User: The target is an HTH marR-type domain-containing protein: MQHFTPENFQTCTIGLLLGRAALVKDRILDTHLQDHDVTAAQFKVLIIIAQFAVDTPADLCRYLGLDSGAMTRMLDRLEQKALIARSRCPEDRRQVRVGLTDEGRKLADRLPHIGAAAMNELVGTLDPDELATLTAILTKVLVNAGDALTLLRVGHK

The starting design is a 93-residue minibinder: SALVALLELLEHAVEKKLKNIDPELYQRVRSQLDRLKRQARADRPDAEDMAAFMASLEEGLKQAMGPQKTAFFFALFDMLLDDDDAAERRKAQ

Predicted starting complex, target first:
């Protein structure tokens, strides 16, 4: 269906609203993560180590789309915060292994609490039917656009 | 691509979590992942194949590590879908 024409496009707000919602979501999540003294990128590193059993900087770079310099700096900061520990592989001393400390594991295990608090701040004013409708509409738009990550996620539900 | 990277991450996790515990499920999930990766590399992802894969993975993880750890695994997966802020934060670091 053709909803918009050049003549009525200035009345279109859906693009603005989607962009603003994404930025607000990220800001709210960052605020909740700052209460735990981590950035979203740092928290993703902890999650991948904790739940996906990734334990080398090379694999972390590949899965997170980061260059090796950026990963090294991030791991330095996480180690300084006592959230990770690095060690050399006994069988290949060129290879570095990354593991969570007890504090790092505790923080990674708080993901459901952090996520729930952030999402409740974002959408807590919606009733359950409004939230379900919003989710269904956004999923429909993304699936129709062929967004590969949404296609993988929809298969779960 | 981001989809290929996520599928490779899932393959890594499946090997670590399932290979020794449920080798039959591991082989089925591996076979599904190989097909999904080929589709993703060809830029032709298939929603029904992905749905079947995710359902099979969920059931296998529930049997291997229970429903609570499985729900936690998939909640973490949602956090990994957002790449835009990671790219921006890499520039800031």

How does it sit on the target?

Model: Binder helices 1 and 4 cover a largely hydrophobic patch around target Ile47, Ile48 and Phe52, while helix 3 rests against target Leu151 and Leu152. Salt bridges join binder Glu8 to target Arg62 and binder Asp78 to target Arg153. All structures and effects described here are computed predictions, and real binding may differ.

User: Binder Asp84, in helix 4, has no steady target contact. Which way does affinity move with Asp84Ile?

Model: Sharply upward, in the prediction, making this mutant the current lead. Ile84 grazes target Tyr63, and the pose shifts, bringing binder Phe77 onto target Phe52 and binder Ala51 and Glu58 to target His156. Some helix 1 contacts are lost. Removing a charge beside a hydrophobic surface may matter more than the light new contact.

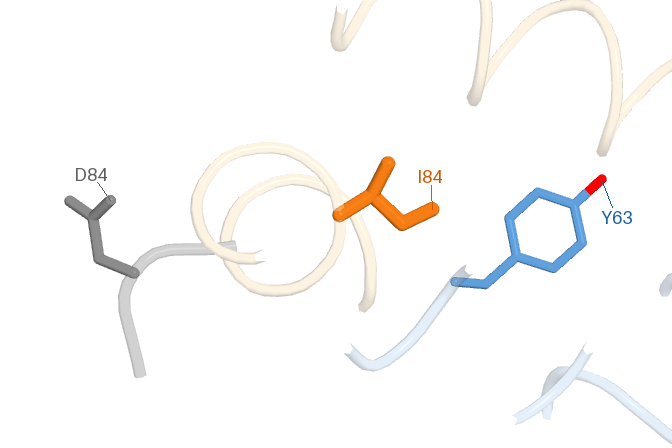
Asp84Ile near target Tyr63, with the old binder laid onto the new pose, the old side chain gray, the new one orange and the target blue. Dashes in these pictures mark polar contacts in a single prediction; the text counts only contacts that most of the models share.

User: Binder Leu9, in helix 1, contacts target Phe52 and Tyr63. Binder Leu76, in helix 4, contacts target Ile47, Gln51, Leu111 and Pro112. How does Leu9Pro with Leu76Val alter the interaction?

Model: The modelled interaction is greatly diminished. Pro9 keeps the packing partners but loses a backbone hydrogen bond to target Tyr63, and Val76 trades target Pro112 for Phe52. Proline may distort the helix and valine may reach less far, but their effects cannot be separated.

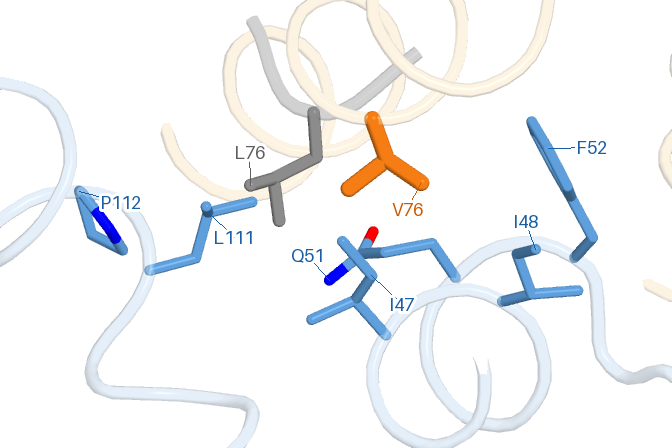
Leu76Val among target Ile47, Gln51, Phe52, Leu111 and Pro112.

User: In helix 4, binder Asp83 forms a salt bridge with target Lys44, and binder Lys91 brushes target Arg62. Would Asp83Ser with Lys91Phe bind more weakly than the current lead, or more strongly?

Model: More weakly, the prediction suggests. Ser83 hydrogen-bonds to target Lys44 without pairing its charge, and Phe91 adds no real packing. The lost salt bridge is a plausible cause, though neither mutation is tested alone.

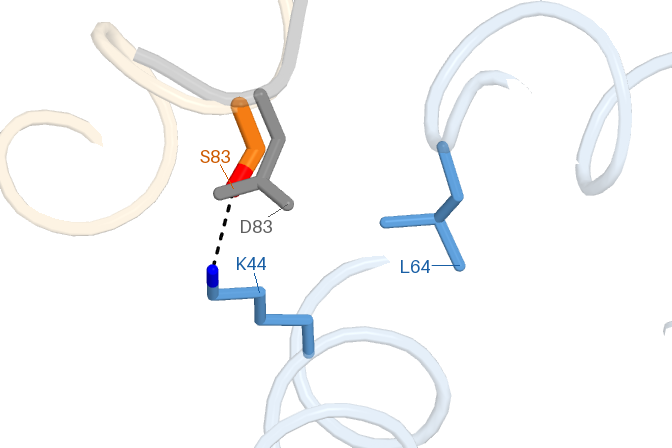
Asp83Ser beside target Lys44 and Leu64.

User: Back at binder Leu9, against target Phe52 and Tyr63, could Leu9Tyr change the binder's grip?

Model: Yes, the predicted grip loosens greatly. No reliable pose emerges, so the new contacts are unknown. Tyrosine may be too bulky beside those target rings.

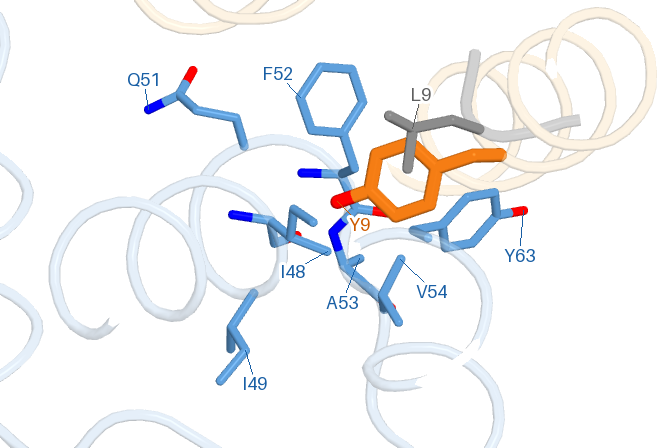
Leu9Tyr overlaid on the earlier pose, near target Ile48, Phe52 and Tyr63.

User: Binder Leu6, in helix 1, touches target Leu149 and Leu152. Binder Met79, in helix 4, touches target Phe43 and Ile47. How does binding with Leu6Ala and Met79Phe compare with the current lead?

Model: Predicted binding improves, and both mutations carry forward. Phe79 meets target Leu29, Phe43 and Gly115. Ala6 makes only faint contact, while binder Leu7 and Leu81 settle against target Leu152 and Leu149, respectively. The ring may fill its hydrophobic site better, but the credit belongs to the pair.

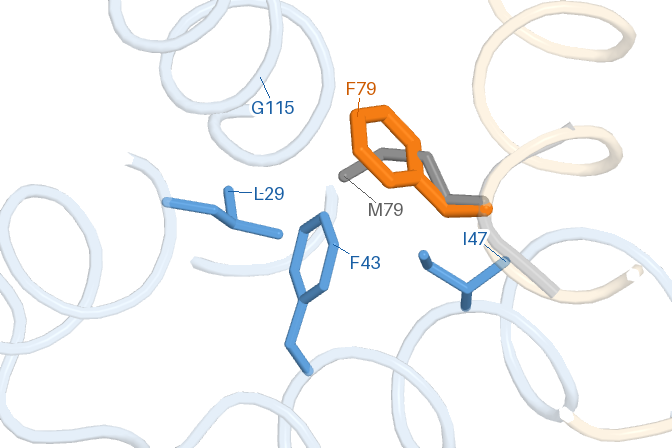
Met79Phe among target Leu29, Phe43, Ile47 and Gly115.

User: Binder Met50, in helix 3, rests on target Leu151 and Leu152, and binder Phe73, in helix 4, on target Phe52. Where does affinity go with Met50Phe and Phe73Ser?

Model: Steeply downward, as computed. Phe50 keeps only target Leu152, and Ser73 makes a backbone hydrogen bond to target Gln51 in place of the aromatic packing. Reduced hydrophobic contact at either site could be responsible.

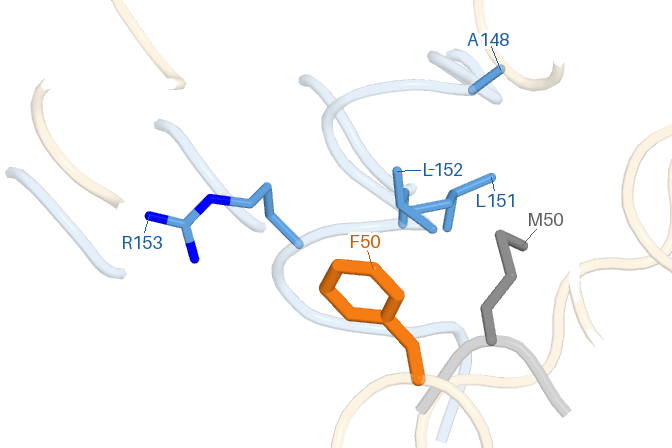
Met50Phe near target Leu151 and Leu152.

User: Binder Phe74, in helix 4, lies against target Arg153. What does Phe74Gln do to the interaction?

Model: It is predicted to be much diminished, with no dependable pose. The ring may support the arginine or the binder's own fold in a way glutamine cannot.

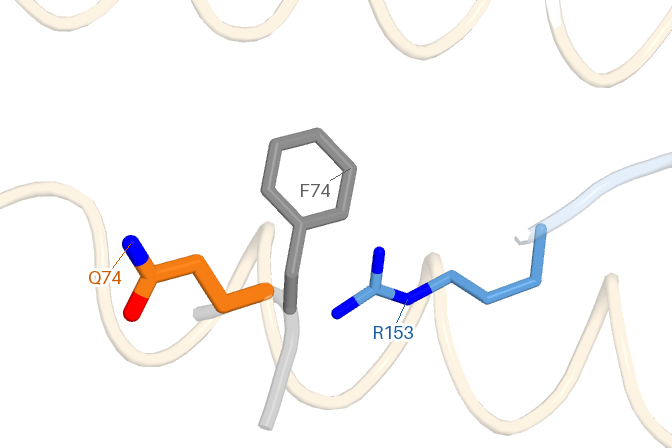
Phe74Gln overlaid on the earlier pose, beside target Arg153.

User: Binder Ala13, in helix 1, touches target Phe52. Would Ala13Tyr be weaker or stronger than the current lead?

Model: Probably neither: predicted binding is roughly equal, so alanine stays. Tyr13 also reaches target Gln51, but binder Lys17 loses its contact there, so the changes may cancel.

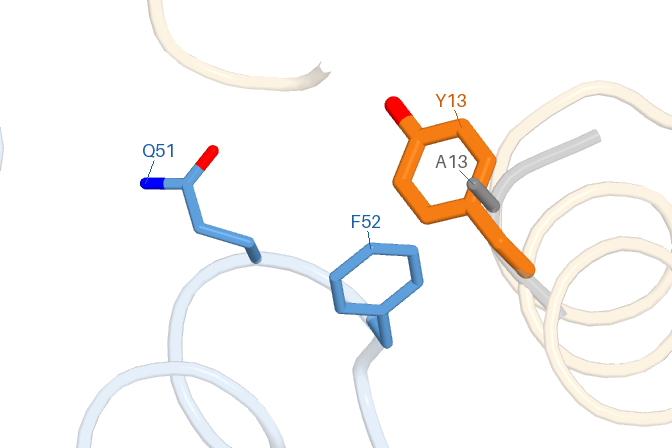
Ala13Tyr beside target Gln51 and Phe52.

User: In helix 1, binder Ala2 meets target Leu149 and binder Lys17 meets target Gln51. Could Ala2Gln with Lys17Leu affect the grip?

Model: Yes, the modelled grip becomes far looser. Gln2 keeps its partner, while Leu17 only skims target Gln51 and Ala53. These modest contact changes do not explain so large a drop.

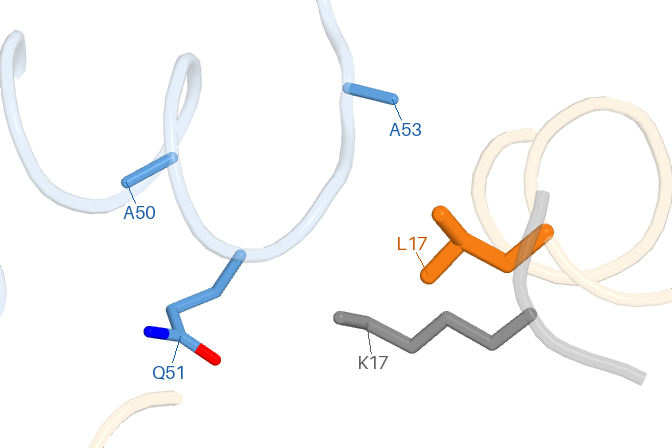
Lys17Leu near target Ala50, Gln51 and Ala53.

User: Binder Glu8, in helix 1, pairs with target Arg62, and binder Leu76 sits among target Ile47, Gln51, Leu111 and Pro112. How does Glu8Ile with Leu76Lys compare with the current lead?

Model: Predicted binding declines severely, and the pose is uncertain. The pair removes a salt bridge and puts a charge in a mostly nonpolar site, and either could be costly.

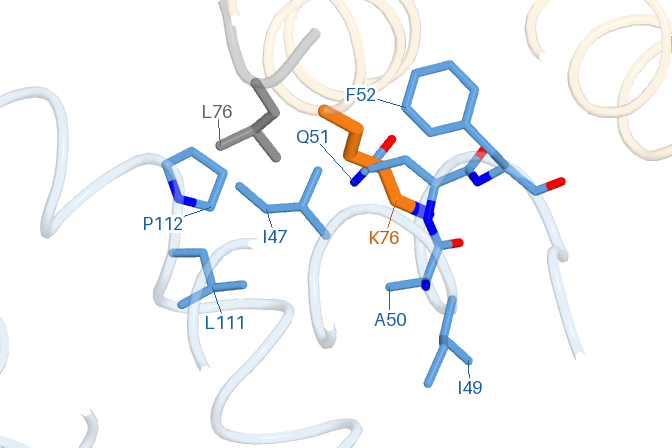
Leu76Lys overlaid on the earlier pose, among target Ile47, Gln51, Leu111 and Pro112.

User: Binder Ala5, in helix 1, grazes target Arg62 and Tyr63, and binder Leu76 sits as before. Which way does affinity move with Ala5Ile and Leu76Phe?

Model: Downward, by prediction. Ile5 rests on target Tyr63 and Phe76 keeps leucine's partners, but binder Phe79 leaves target Gly115 for Lys44 and Ile47. The added ring may crowd its neighbor, though Ile5 could also contribute.

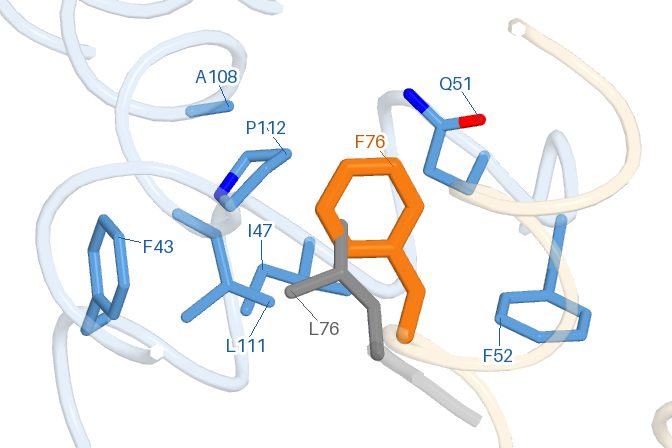
Leu76Phe among target Ile47, Gln51, Leu111 and Pro112.

User: Binder Ala51, in helix 3, touches target His156. How does Ala51His alter the interaction?

Model: The computed interaction is greatly diminished, and the binder cannot be placed reliably. Histidine is probably too large where helix 3 approaches the end of the target chain.

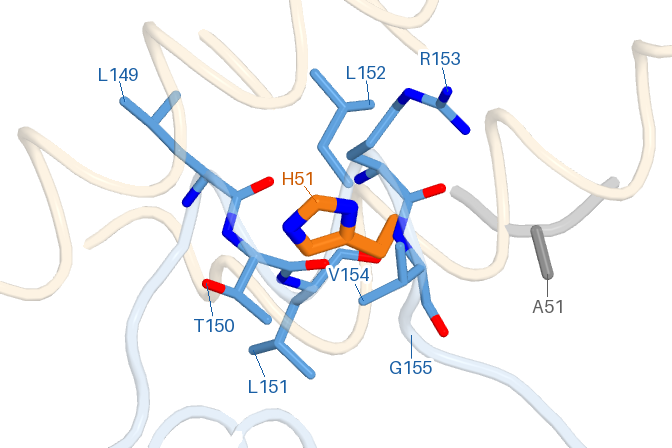
Ala51His overlaid on the earlier pose, near target Leu151, Leu152 and Gly155.

User: Binder Leu9 contacts target Phe52 and Tyr63, and binder Ala75, in helix 4, brushes target Arg153. Would Leu9Val with Ala75Gly be weaker or stronger than the current lead?

Model: Stronger, the prediction suggests, and this mutant becomes the current lead. Val9 keeps both rings and adds target Ile48, while Gly75 remains marginal. Target Phe52 gains packing from binder Leu10 and a backbone hydrogen bond with binder Ala13. The smaller valine may let helix 1 settle closer, although its effect is not isolated.

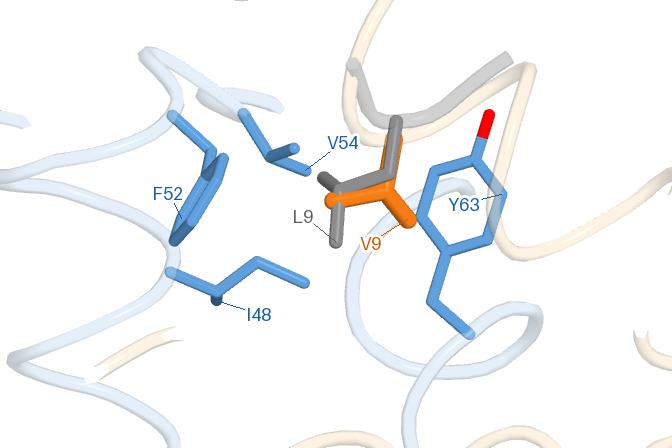
Leu9Val among target Ile48, Phe52, Val54 and Tyr63.

User: Binder Phe74 now meets target Arg153 through a backbone hydrogen bond. Could Phe74Asn change the grip?

Model: Yes, the expected grip loosens greatly, with no trustworthy pose. That backbone contact alone does not explain it. As with glutamine, a polar replacement may undermine the packing that holds helix 4 in place.

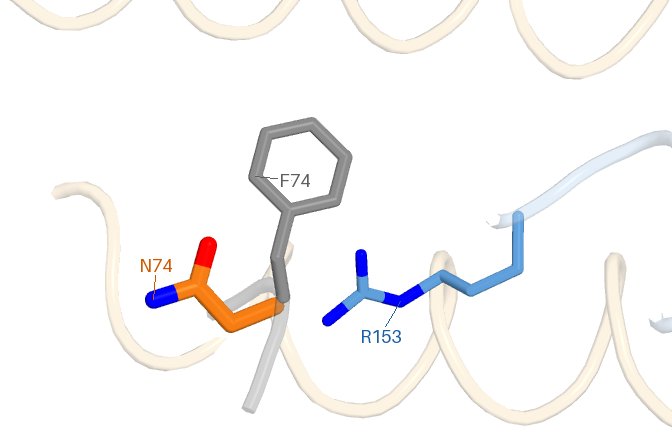
Phe74Asn overlaid on the earlier pose, beside target Arg153.

User: Binder Ile84 lightly touches target Tyr63. How does binding with Ile84Leu compare with the current lead?

Model: Modelled binding declines, so isoleucine stays. Leu84 presses more fully on target Tyr63, but binder Val9 loses target Ile48, and target Phe52 loses the packing from binder Leu10 and the hydrogen bond with binder Ala13. Leucine's shape may nudge helix 1 away, so a closer local contact can cost more elsewhere.

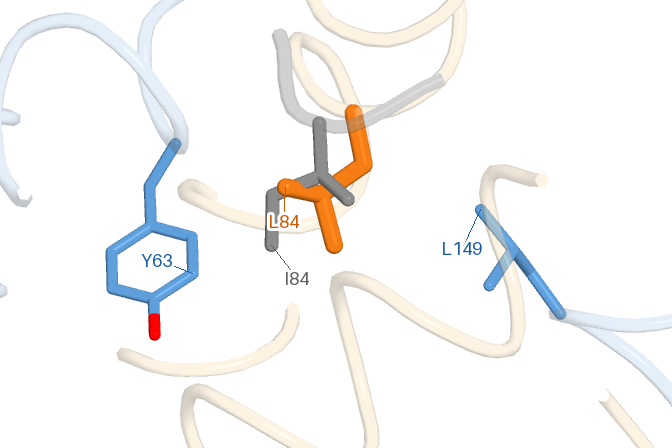
Ile84Leu near target Tyr63 and Leu149.

User: Which design ranks best overall?

Model: The one carrying Leu6Ala, Leu9Val, Ala75Gly, Met79Phe and Asp84Ile. It has a confidently modelled interface and is predicted to bind far better than the start.

Its sequence is: SALVAALEVLEHAVEKKLKNIDPELYQRVRSQLDRLKRQARADRPDAEDMAAFMASLEEGLKQAMGPQKTAFFFGLFDFLLDDIDAAERRKAQ

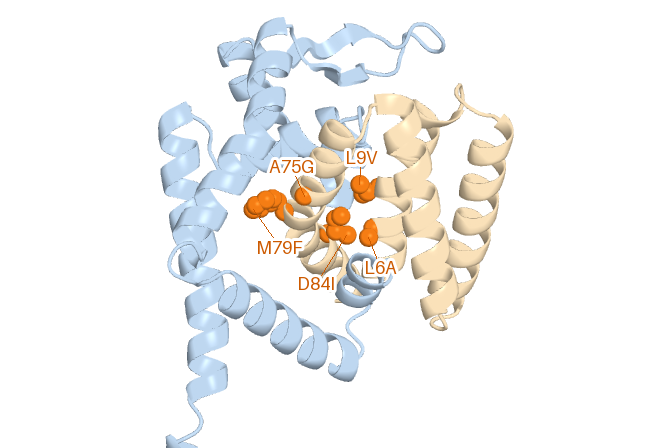
The whole final complex, with the target pale blue, the binder pale orange and side chains that differ from the start as orange spheres.

User: What does this target want from a binder?

Model: The predictions favor closely fitted hydrophobic side chains. Binder Val9, Leu10, Phe73, Phe77 and Leu80 surround target Phe52, while binder Leu76 and Phe79 cover the surface around target Ile47 and Phe43. Binder Leu3, Leu7, Met50 and Met54 hold target Leu152. Acidic binder residues at 8, 78 and 83 pair with target Arg62, Arg153 and Lys44.

Single mutations give the clearest preferences on the binder: isoleucine over aspartate or leucine at 84, phenylalanine over polar amides at 74, and a small residue at 51, while 13 tolerates tyrosine. Paired mutations suggest, less firmly, valine at 9, leucine at 76 and phenylalanine at 73 and 79. The predictions disfavor added bulk at 9 and 51 and, more tentatively, proline in helix 1, a charge at 76 and the loss of salt bridges at 8 or 83.